# Changing a minibinder against a NAC domain-containing protein

The target is a NAC domain-containing protein from Mesangiospermae, possibly a single domain of it.

Target sequence: MMESSVPPGFRFHPTDEELVGYYLRKKVASQKIDLDVITDIDLYRIEPWDLQAERCRIGYEEQKEWYFFSHKDKKYPTGTRTNRATMAGFWKATGRDKAVYDNKSKLIGMRKTLVFYKGRAPNGHKTDWIMHEYRLESDDNRPPQASTHIISIFN

Starting binder sequence: GIEEIVEAIAANFDAKKDAEIIYEALKQLSEEERAELKEFLRENLSIDEFLELFNEIYNLYDEDNQ

Co-folded model of the target and the binder:
């Protein structure tokens, strides 16, 4: 029953600023976050519809949004570095990246929107699964080997 | 009430001490009142203060449910 779930009425629903300015910033700086509300995942090895069963302490049954740290590792061969494919389909970027600002109007990051498609081209079918992928703006030339993102997924 | 608690916390913030106060208050509040308290805290604290407090409250919750 109380498996480290949030109290009723006090649910975890961070803003874009909170995700980037607190959680992602601390993760990239290797600072400890005393609550394990956002966990690491290899999103491209799991289907969006399996997230509740697979991973998420904050996948509390009343929430329809899931949050993870995602690590882009450059160990994959060249043919797969930009491929956001899973067994059942793929995530495709849509629209323009949106700026994320702090409360002093400083640019602190960017948010990308992706939509999940079932199948493979040319037969991919758009679903209602949406991902927001967040990255820090201030680290344009620091860790060249890997980048850490927060992702939020919702239907 | 809730507004007075939030104003006192914002005036002299201490995440661990304030989390204990809020956690005890949550026990007496309805689900709707808890959601209202969360938003008042968000509105009256900086992002770092709010999230430090939020995390401390969940640590207290986890401790009680072991």

All structures and outcomes here are computed predictions, untested by experiment.

## Trial 1: Glu31Ala/Tyr58Phe/Asp62Asn

Binder Glu31, in helix 3, touches target Pro8. In helix 4, Tyr58 meets target Val6, Pro7, Phe10 and Leu35, and Asp62 pairs with target Arg57. Does Glu31Ala/Tyr58Phe/Asp62Asn make a better binder?

No, it is predicted to be on par, so the starting design remains the current lead. Lacking a hydroxyl, Phe58 loses a hydrogen bond to the target's Phe10 backbone and keeps only Leu35. New packing elsewhere may compensate.

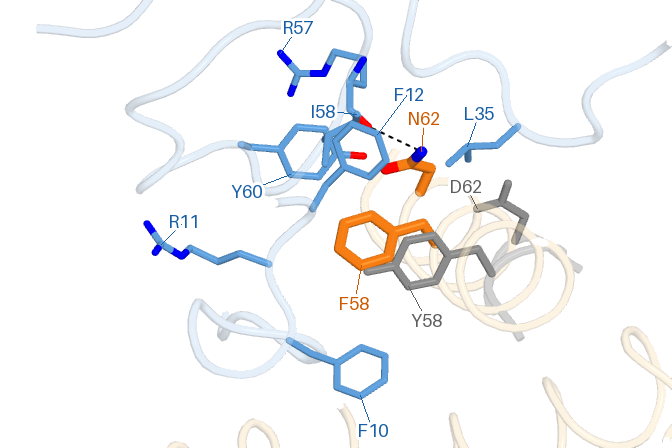
Tyr58Phe/Asp62Asn, with old side chains gray, new ones orange, and target residues including Phe10, Leu35 and Arg57 blue. The close-ups each come from a single predicted structure, whose polar contacts are dashed; the text follows the consensus of the predictions, so the two can differ.

## Trial 2: Arg42Ala/Phe54Asp/Asp62Ser

Binder Arg42 (helix 3) and Asp62 form salt bridges with target Glu18 and Arg57, respectively. Phe54 (helix 4) rests against target Phe10 and Phe12. Should Arg42Ala/Phe54Asp/Asp62Ser go into affinity maturation?

No; it is predicted to undermine binding. The binder cannot be placed reliably. Lost salt bridges or a charge beside aromatic rings could be responsible.

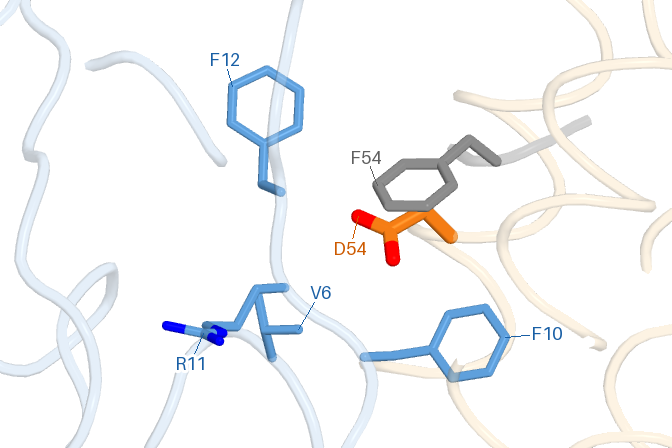
Phe54Asp with target Val6, Phe10, Arg11 and Phe12.

## Trial 3: Arg42Asn

Binder Arg42 pairs with target Glu18. How does predicted affinity respond to Arg42Asn alone?

Predicted affinity falls, and the change is dropped. No dependable complex emerges, probably because short, neutral asparagine cannot replace the salt bridge.

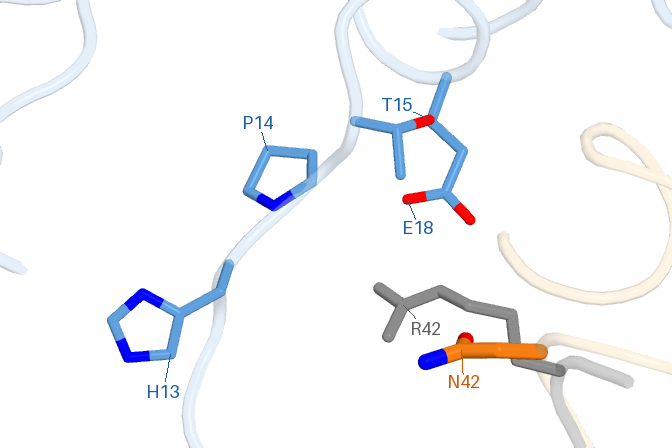
Arg42Asn, laid onto the earlier design's pose, with target His13 and Glu18.

## Trial 4: Phe54Trp

Binder Phe54 lies against target Phe10 and Phe12. Does Phe54Trp leave binding better or worse?

Better, by prediction, and this becomes the current lead. Trp54 hydrogen-bonds to the backbone of target Gly9, while binder Tyr58 gains contacts with target Arg11 and Phe12. Tryptophan likely suits this loop because it stays aromatic while adding a hydrogen-bond donor.

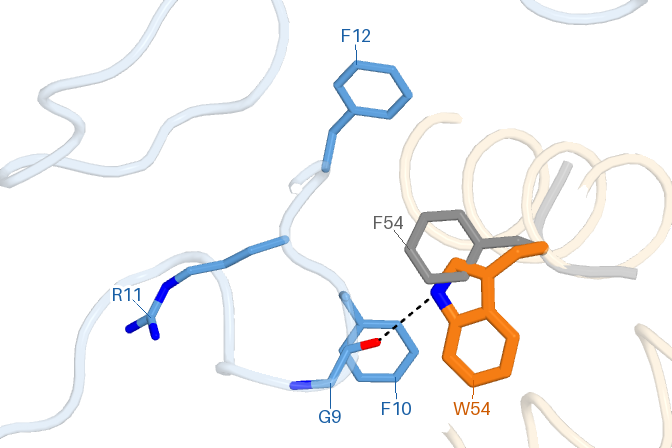
Phe54Trp with target Gly9 through Phe12.

## Trial 5: Asn59Tyr

Binder Asn59, in helix 4, hydrogen-bonds to the backbone of target Asp34. Is binding preserved with Asn59Tyr?

No, predicted binding is reduced, so Asn59 stays. Tyrosine only grazes target Leu35, apparently giving up a hydrogen bond for little packing.

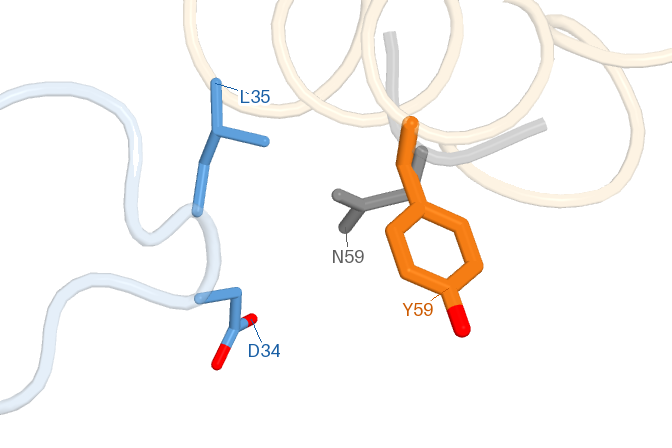
Asn59Tyr with target Asp34 and Leu35.

## Trial 6: Leu26Ile/Leu51Tyr/Asn59Lys

Binder Leu26 (helix 2) touches target Phe10, Leu51 (helix 4) nestles against target Glu18, Tyr22 and Tyr23, and Asn59 bonds to target Asp34. Is the Leu26Ile/Leu51Tyr/Asn59Lys version a better binder than the current lead?

No, it is predicted to be far poorer and is set aside. Its placement is uncertain. Crowding at position 51 is plausible, but this trial cannot separate the changes.

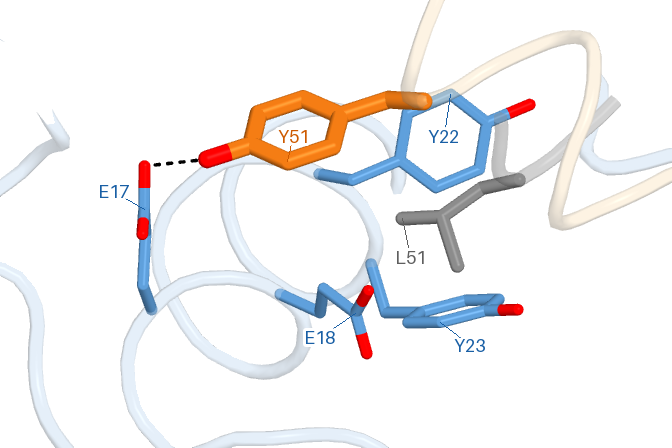
Leu51Tyr with target Glu18, Tyr22 and Tyr23.

## Trial 7: Glu31Gln/Tyr61Met

Binder Glu31 touches target Pro8, and Tyr61, late in helix 4, covers target Val6, Pro7, Phe10 and Ile58. Does Glu31Gln/Tyr61Met belong in affinity maturation?

No; it is expected to undermine binding severely. No trustworthy binding arrangement appears. Flexible methionine may be a poor substitute for a broad ring, though Gln31 could contribute.

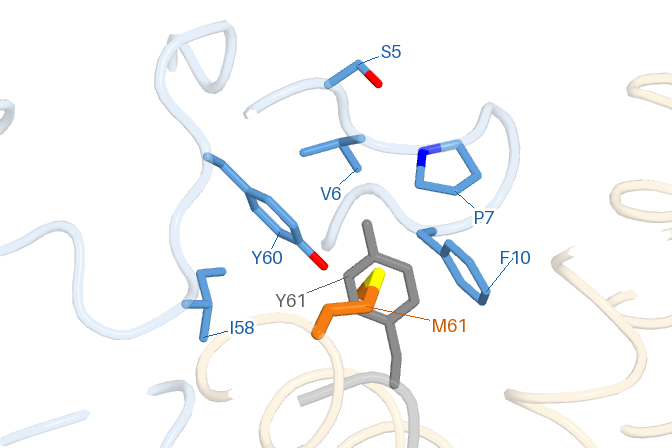
Tyr61Met with target Val6, Pro7, Phe10 and Ile58.

## Trial 8: Leu51Arg

Binder Leu51 sits against the target helix bearing Glu18, Tyr22 and Tyr23. What does Leu51Arg do to predicted affinity?

Predicted affinity falls sharply, so Leu51 stays. The complex is too uncertain to show new contacts. Despite the nearby glutamate, this site seems to prefer a compact hydrophobic side chain.

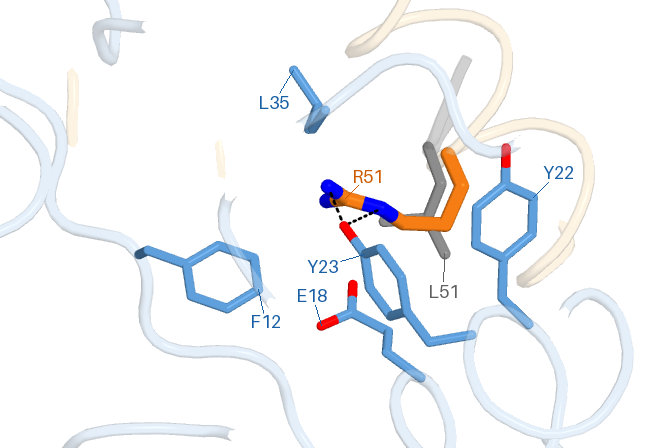
Leu51Arg with target Glu18, Tyr22 and Tyr23.

## Trial 9: Arg42His

Binder Arg42 still pairs with target Glu18. Is binding better or worse with Arg42His?

Far worse in the prediction, and arginine is kept. Again the binder finds no reliable position. Histidine is shorter and mostly uncharged, so, like asparagine, it probably cannot maintain the salt bridge.

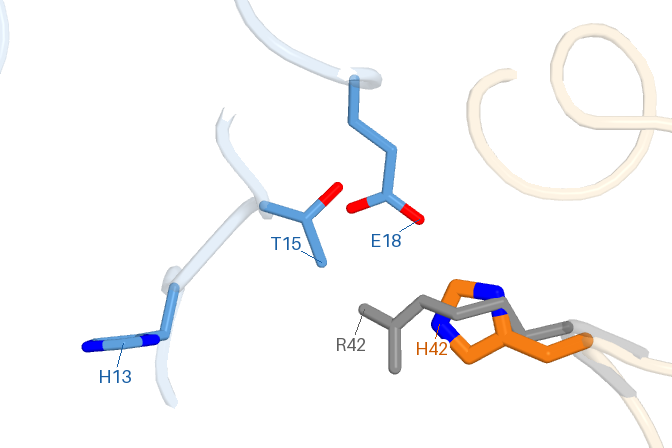
Arg42His, laid onto the earlier design's pose, with target His13, Thr15 and Glu18.

## Trial 10: Arg34Gln/Asn55His

Binder Arg34 (helix 3) touches target Gly9. Asn55 (helix 4) hydrogen-bonds to target Tyr23 and touches target Leu35. Is binding preserved with Arg34Gln/Asn55His?

Predicted binding is preserved and greatly improved, making this the current lead. Gln34 hydrogen-bonds to the backbone of target Gly9. His55 keeps the bond to target Tyr23, adds one to target Asp34 and packs more widely. Either change, or both, may supply the gain through a closer polar fit.

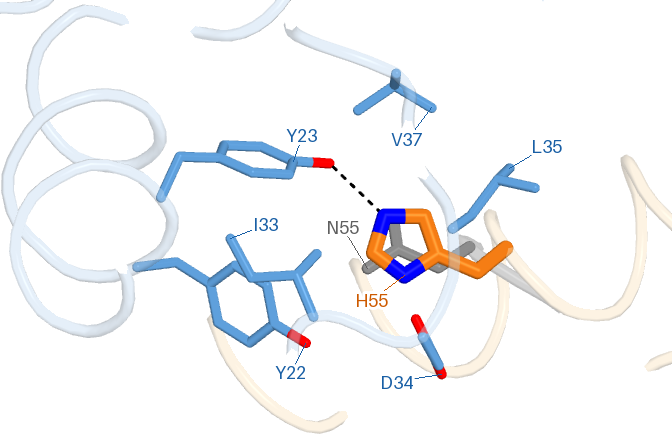
Asn55His with target Tyr22, Tyr23, Asp34 and Leu35.

## Trial 11: Glu52Asp/Tyr58Arg/Asp62Leu

In binder helix 4, Glu52 grazes target Tyr22 and Asp34, and Asp62 now grazes target Ser5. Tyr58 meets target Val6, Leu35, Ile58 and the Arg57 backbone. Does Glu52Asp/Tyr58Arg/Asp62Leu make a better binder?

Yes, it is predicted to bind better and becomes the current lead. Asp52 hydrogen-bonds to target Tyr22, and Leu62 rests on target Ser5. Arg58 forms a salt bridge with target Asp36, hydrogen-bonds to target Ser5 and lies along target Val6 and Val37. Its charged tip and hydrocarbon stem seem suited to this mixed surface. Binder Glu31 also gains a salt bridge with target Arg11.

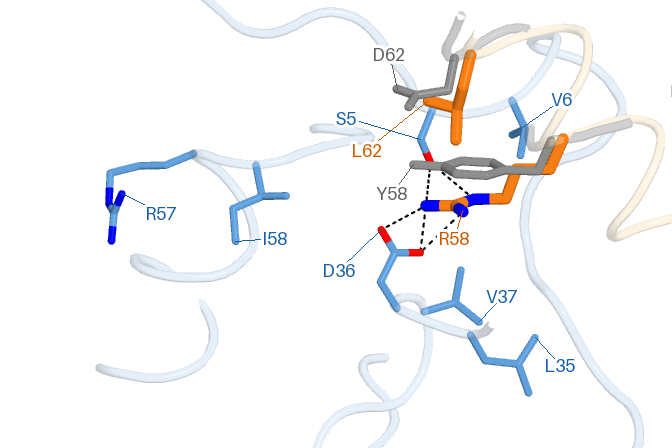
Tyr58Arg/Asp62Leu with target Ser5, Val6, Asp36 and Val37.

## Trial 12: Arg58Tyr

Binder Arg58 engages target Ser5, Val6, Asp36 and Val37. Should the reversal Arg58Tyr go into affinity maturation?

No; it weakens modelled binding. Tyrosine touches target Phe10, Leu35 and Ile58, but the salt bridge and hydrogen bond vanish. This isolated change suggests that arginine contributes to the preceding gain.

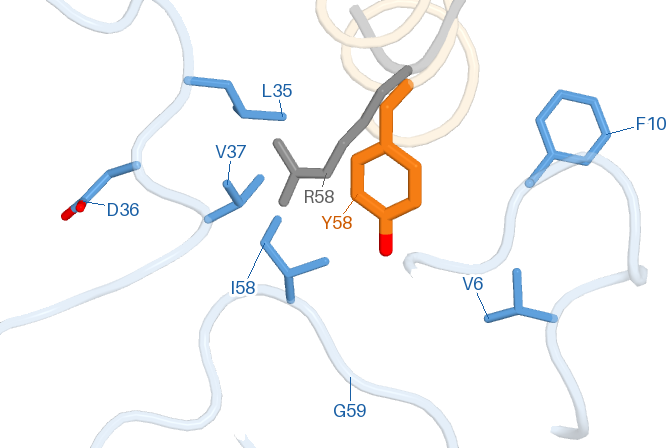
Arg58Tyr with target Phe10, Leu35, Asp36 and Ile58.

## Trial 13: Trp54Thr/Arg58Glu/Tyr61Ile

Binder Trp54 now contacts target Val6, Phe10, Phe12 and Val37. Arg58 pairs with target Asp36, and Tyr61 covers target Ser5 through Pro7. How does Trp54Thr/Arg58Glu/Tyr61Ile affect predicted affinity?

Predicted affinity drops steeply, and the current lead stands. Thr54 only brushes target Phe10, Glu58 touches only target Ile58, and Ile61 keeps only target Pro7. Lost aromatic surface and reversed charge may both matter.

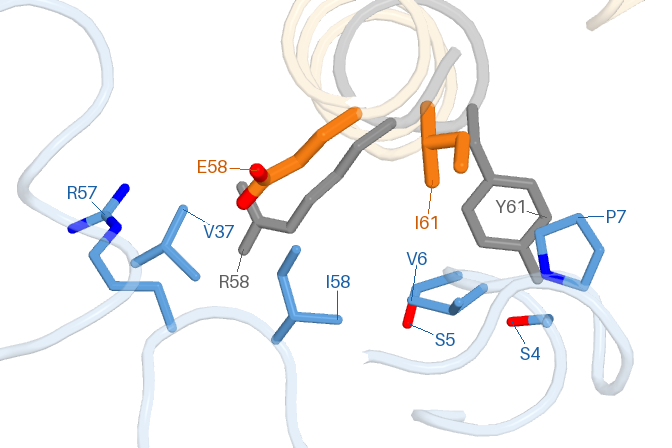
Arg58Glu/Tyr61Ile with target Ser5, Val6, Pro7 and Ile58.

## Trial 14: Arg42Leu/Arg58Tyr/Tyr61Trp

Binder Arg42 holds the target's Glu18 and His13 backbone, Arg58 pairs with target Asp36, and Tyr61 covers target Ser5 through Pro7. Does Arg42Leu/Arg58Tyr/Tyr61Trp leave binding better or worse?

Much worse, as computed, so none is kept. No convincing complex forms. Replacing either arginine alone is unfavorable in earlier trials, so their loss is a likely cause; the effect of Trp61 is unknown.

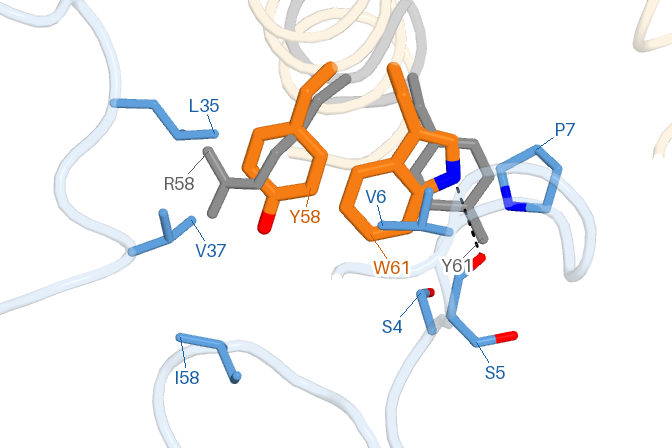
Arg58Tyr/Tyr61Trp with target Ser5, Val6, Pro7 and Val37.

## Trial 15: Glu31Met/Gln34Trp

Binder Glu31 touches target Pro8 and pairs with target Arg11, while Gln34 lies along target Pro8 through Phe10. Is binding preserved with Glu31Met/Gln34Trp?

No, predicted binding is reduced, and both changes are dropped. Met31 touches target Pro7 but cannot form the salt bridge. Trp34 keeps the backbone bond to target Gly9, yet binder Leu37 and Lys38 lose their packing against target Phe10, perhaps displaced by the bulky ring.

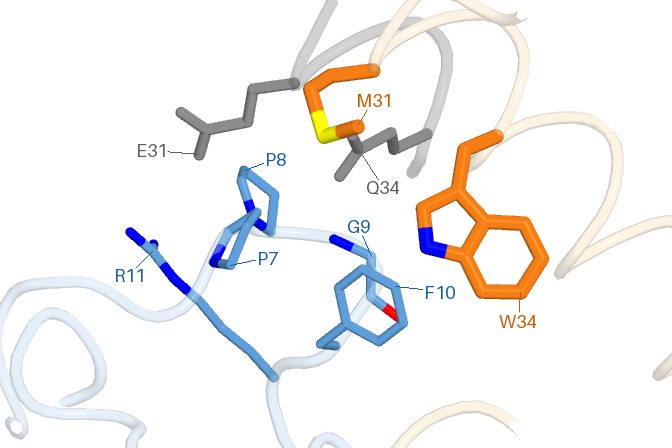
Glu31Met/Gln34Trp with target Pro7 through Arg11.

## Trial 16: Ile47Leu/Tyr61Leu

Binder Ile47, early in helix 4, touches target Glu17 and Glu18, and Tyr61 covers target Ser5 through Pro7. Does Ile47Leu/Tyr61Leu make a better binder?

No, it is predicted to be much poorer and is discarded. Leu47 adds contacts with target Gly21 and Tyr22, but Leu61 retains only target Pro7. Losing the tyrosine may be the cause, although no trial changes it alone.

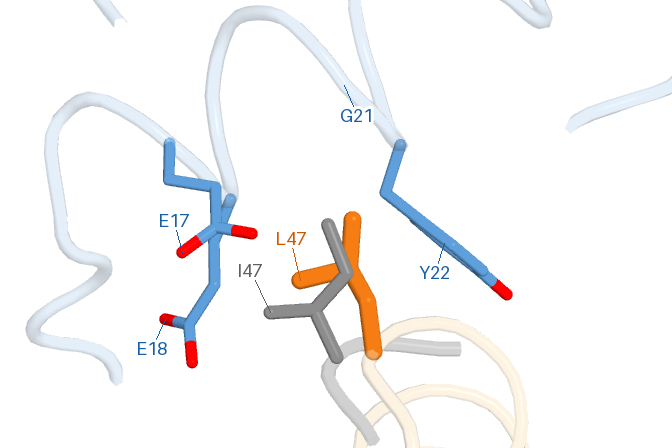
Ile47Leu with target Glu17, Glu18, Gly21 and Tyr22.

## Trial 17: Leu26Ile

Binder Leu26 rests against target Pro7 and Phe10. Should Leu26Ile go into affinity maturation?

It is optional; predicted binding seems unaffected, and the current lead keeps leucine. The similarly hydrophobic isoleucine touches the same residues, which hints that the loss in trial 6 comes from the other changes.

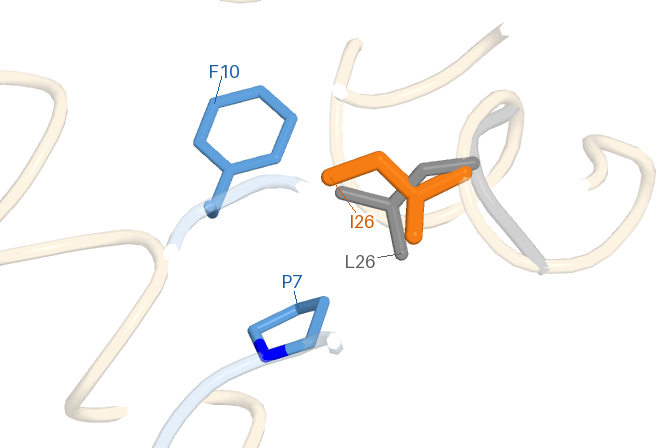
Leu26Ile with target Pro7 and Phe10.

## What this target wants from a binder

The best design comes from trial 11 and carries Arg34Gln/Glu52Asp/Phe54Trp/Asn55His/Tyr58Arg/Asp62Leu. It is predicted to bind far better than the start, with a confidently modelled interface.

Final binder sequence: GIEEIVEAIAANFDAKKDAEIIYEALKQLSEEEQAELKEFLRENLSIDEFLDLWHEIRNLYLEDNQ

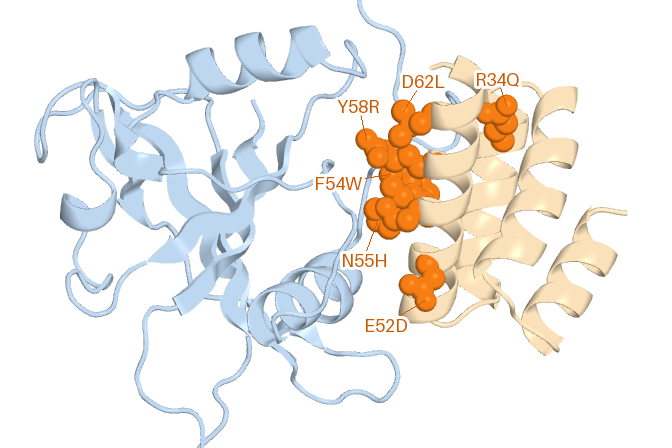
The final complex, with the target pale blue, the binder pale orange and side chains that differ from the start as orange spheres.

Along the target loop from Ser5 to Phe12, the predictions favor broad packing combined with backbone hydrogen bonds. Binder Trp54 has the most direct support, while Gln34 and Tyr61 are supported only by combined changes. Either leucine or isoleucine serves at binder position 26.

Against the target helix bearing Glu18, Tyr22 and Tyr23, they favor the binder's compact, hydrophobic Leu51, with Asp52 and His55 as plausible hydrogen-bonding partners for the tyrosines. They also favor long, positive side chains at binder positions 42 and 58, where arginines reach target Glu18 and Asp36.

On the binder, the predictions argue against replacing those arginines, putting arginine at position 51 or swapping Asn59 for tyrosine. Less directly, they disfavor small polar residues at 54, a bulky ring at 34 and the loss of Tyr61.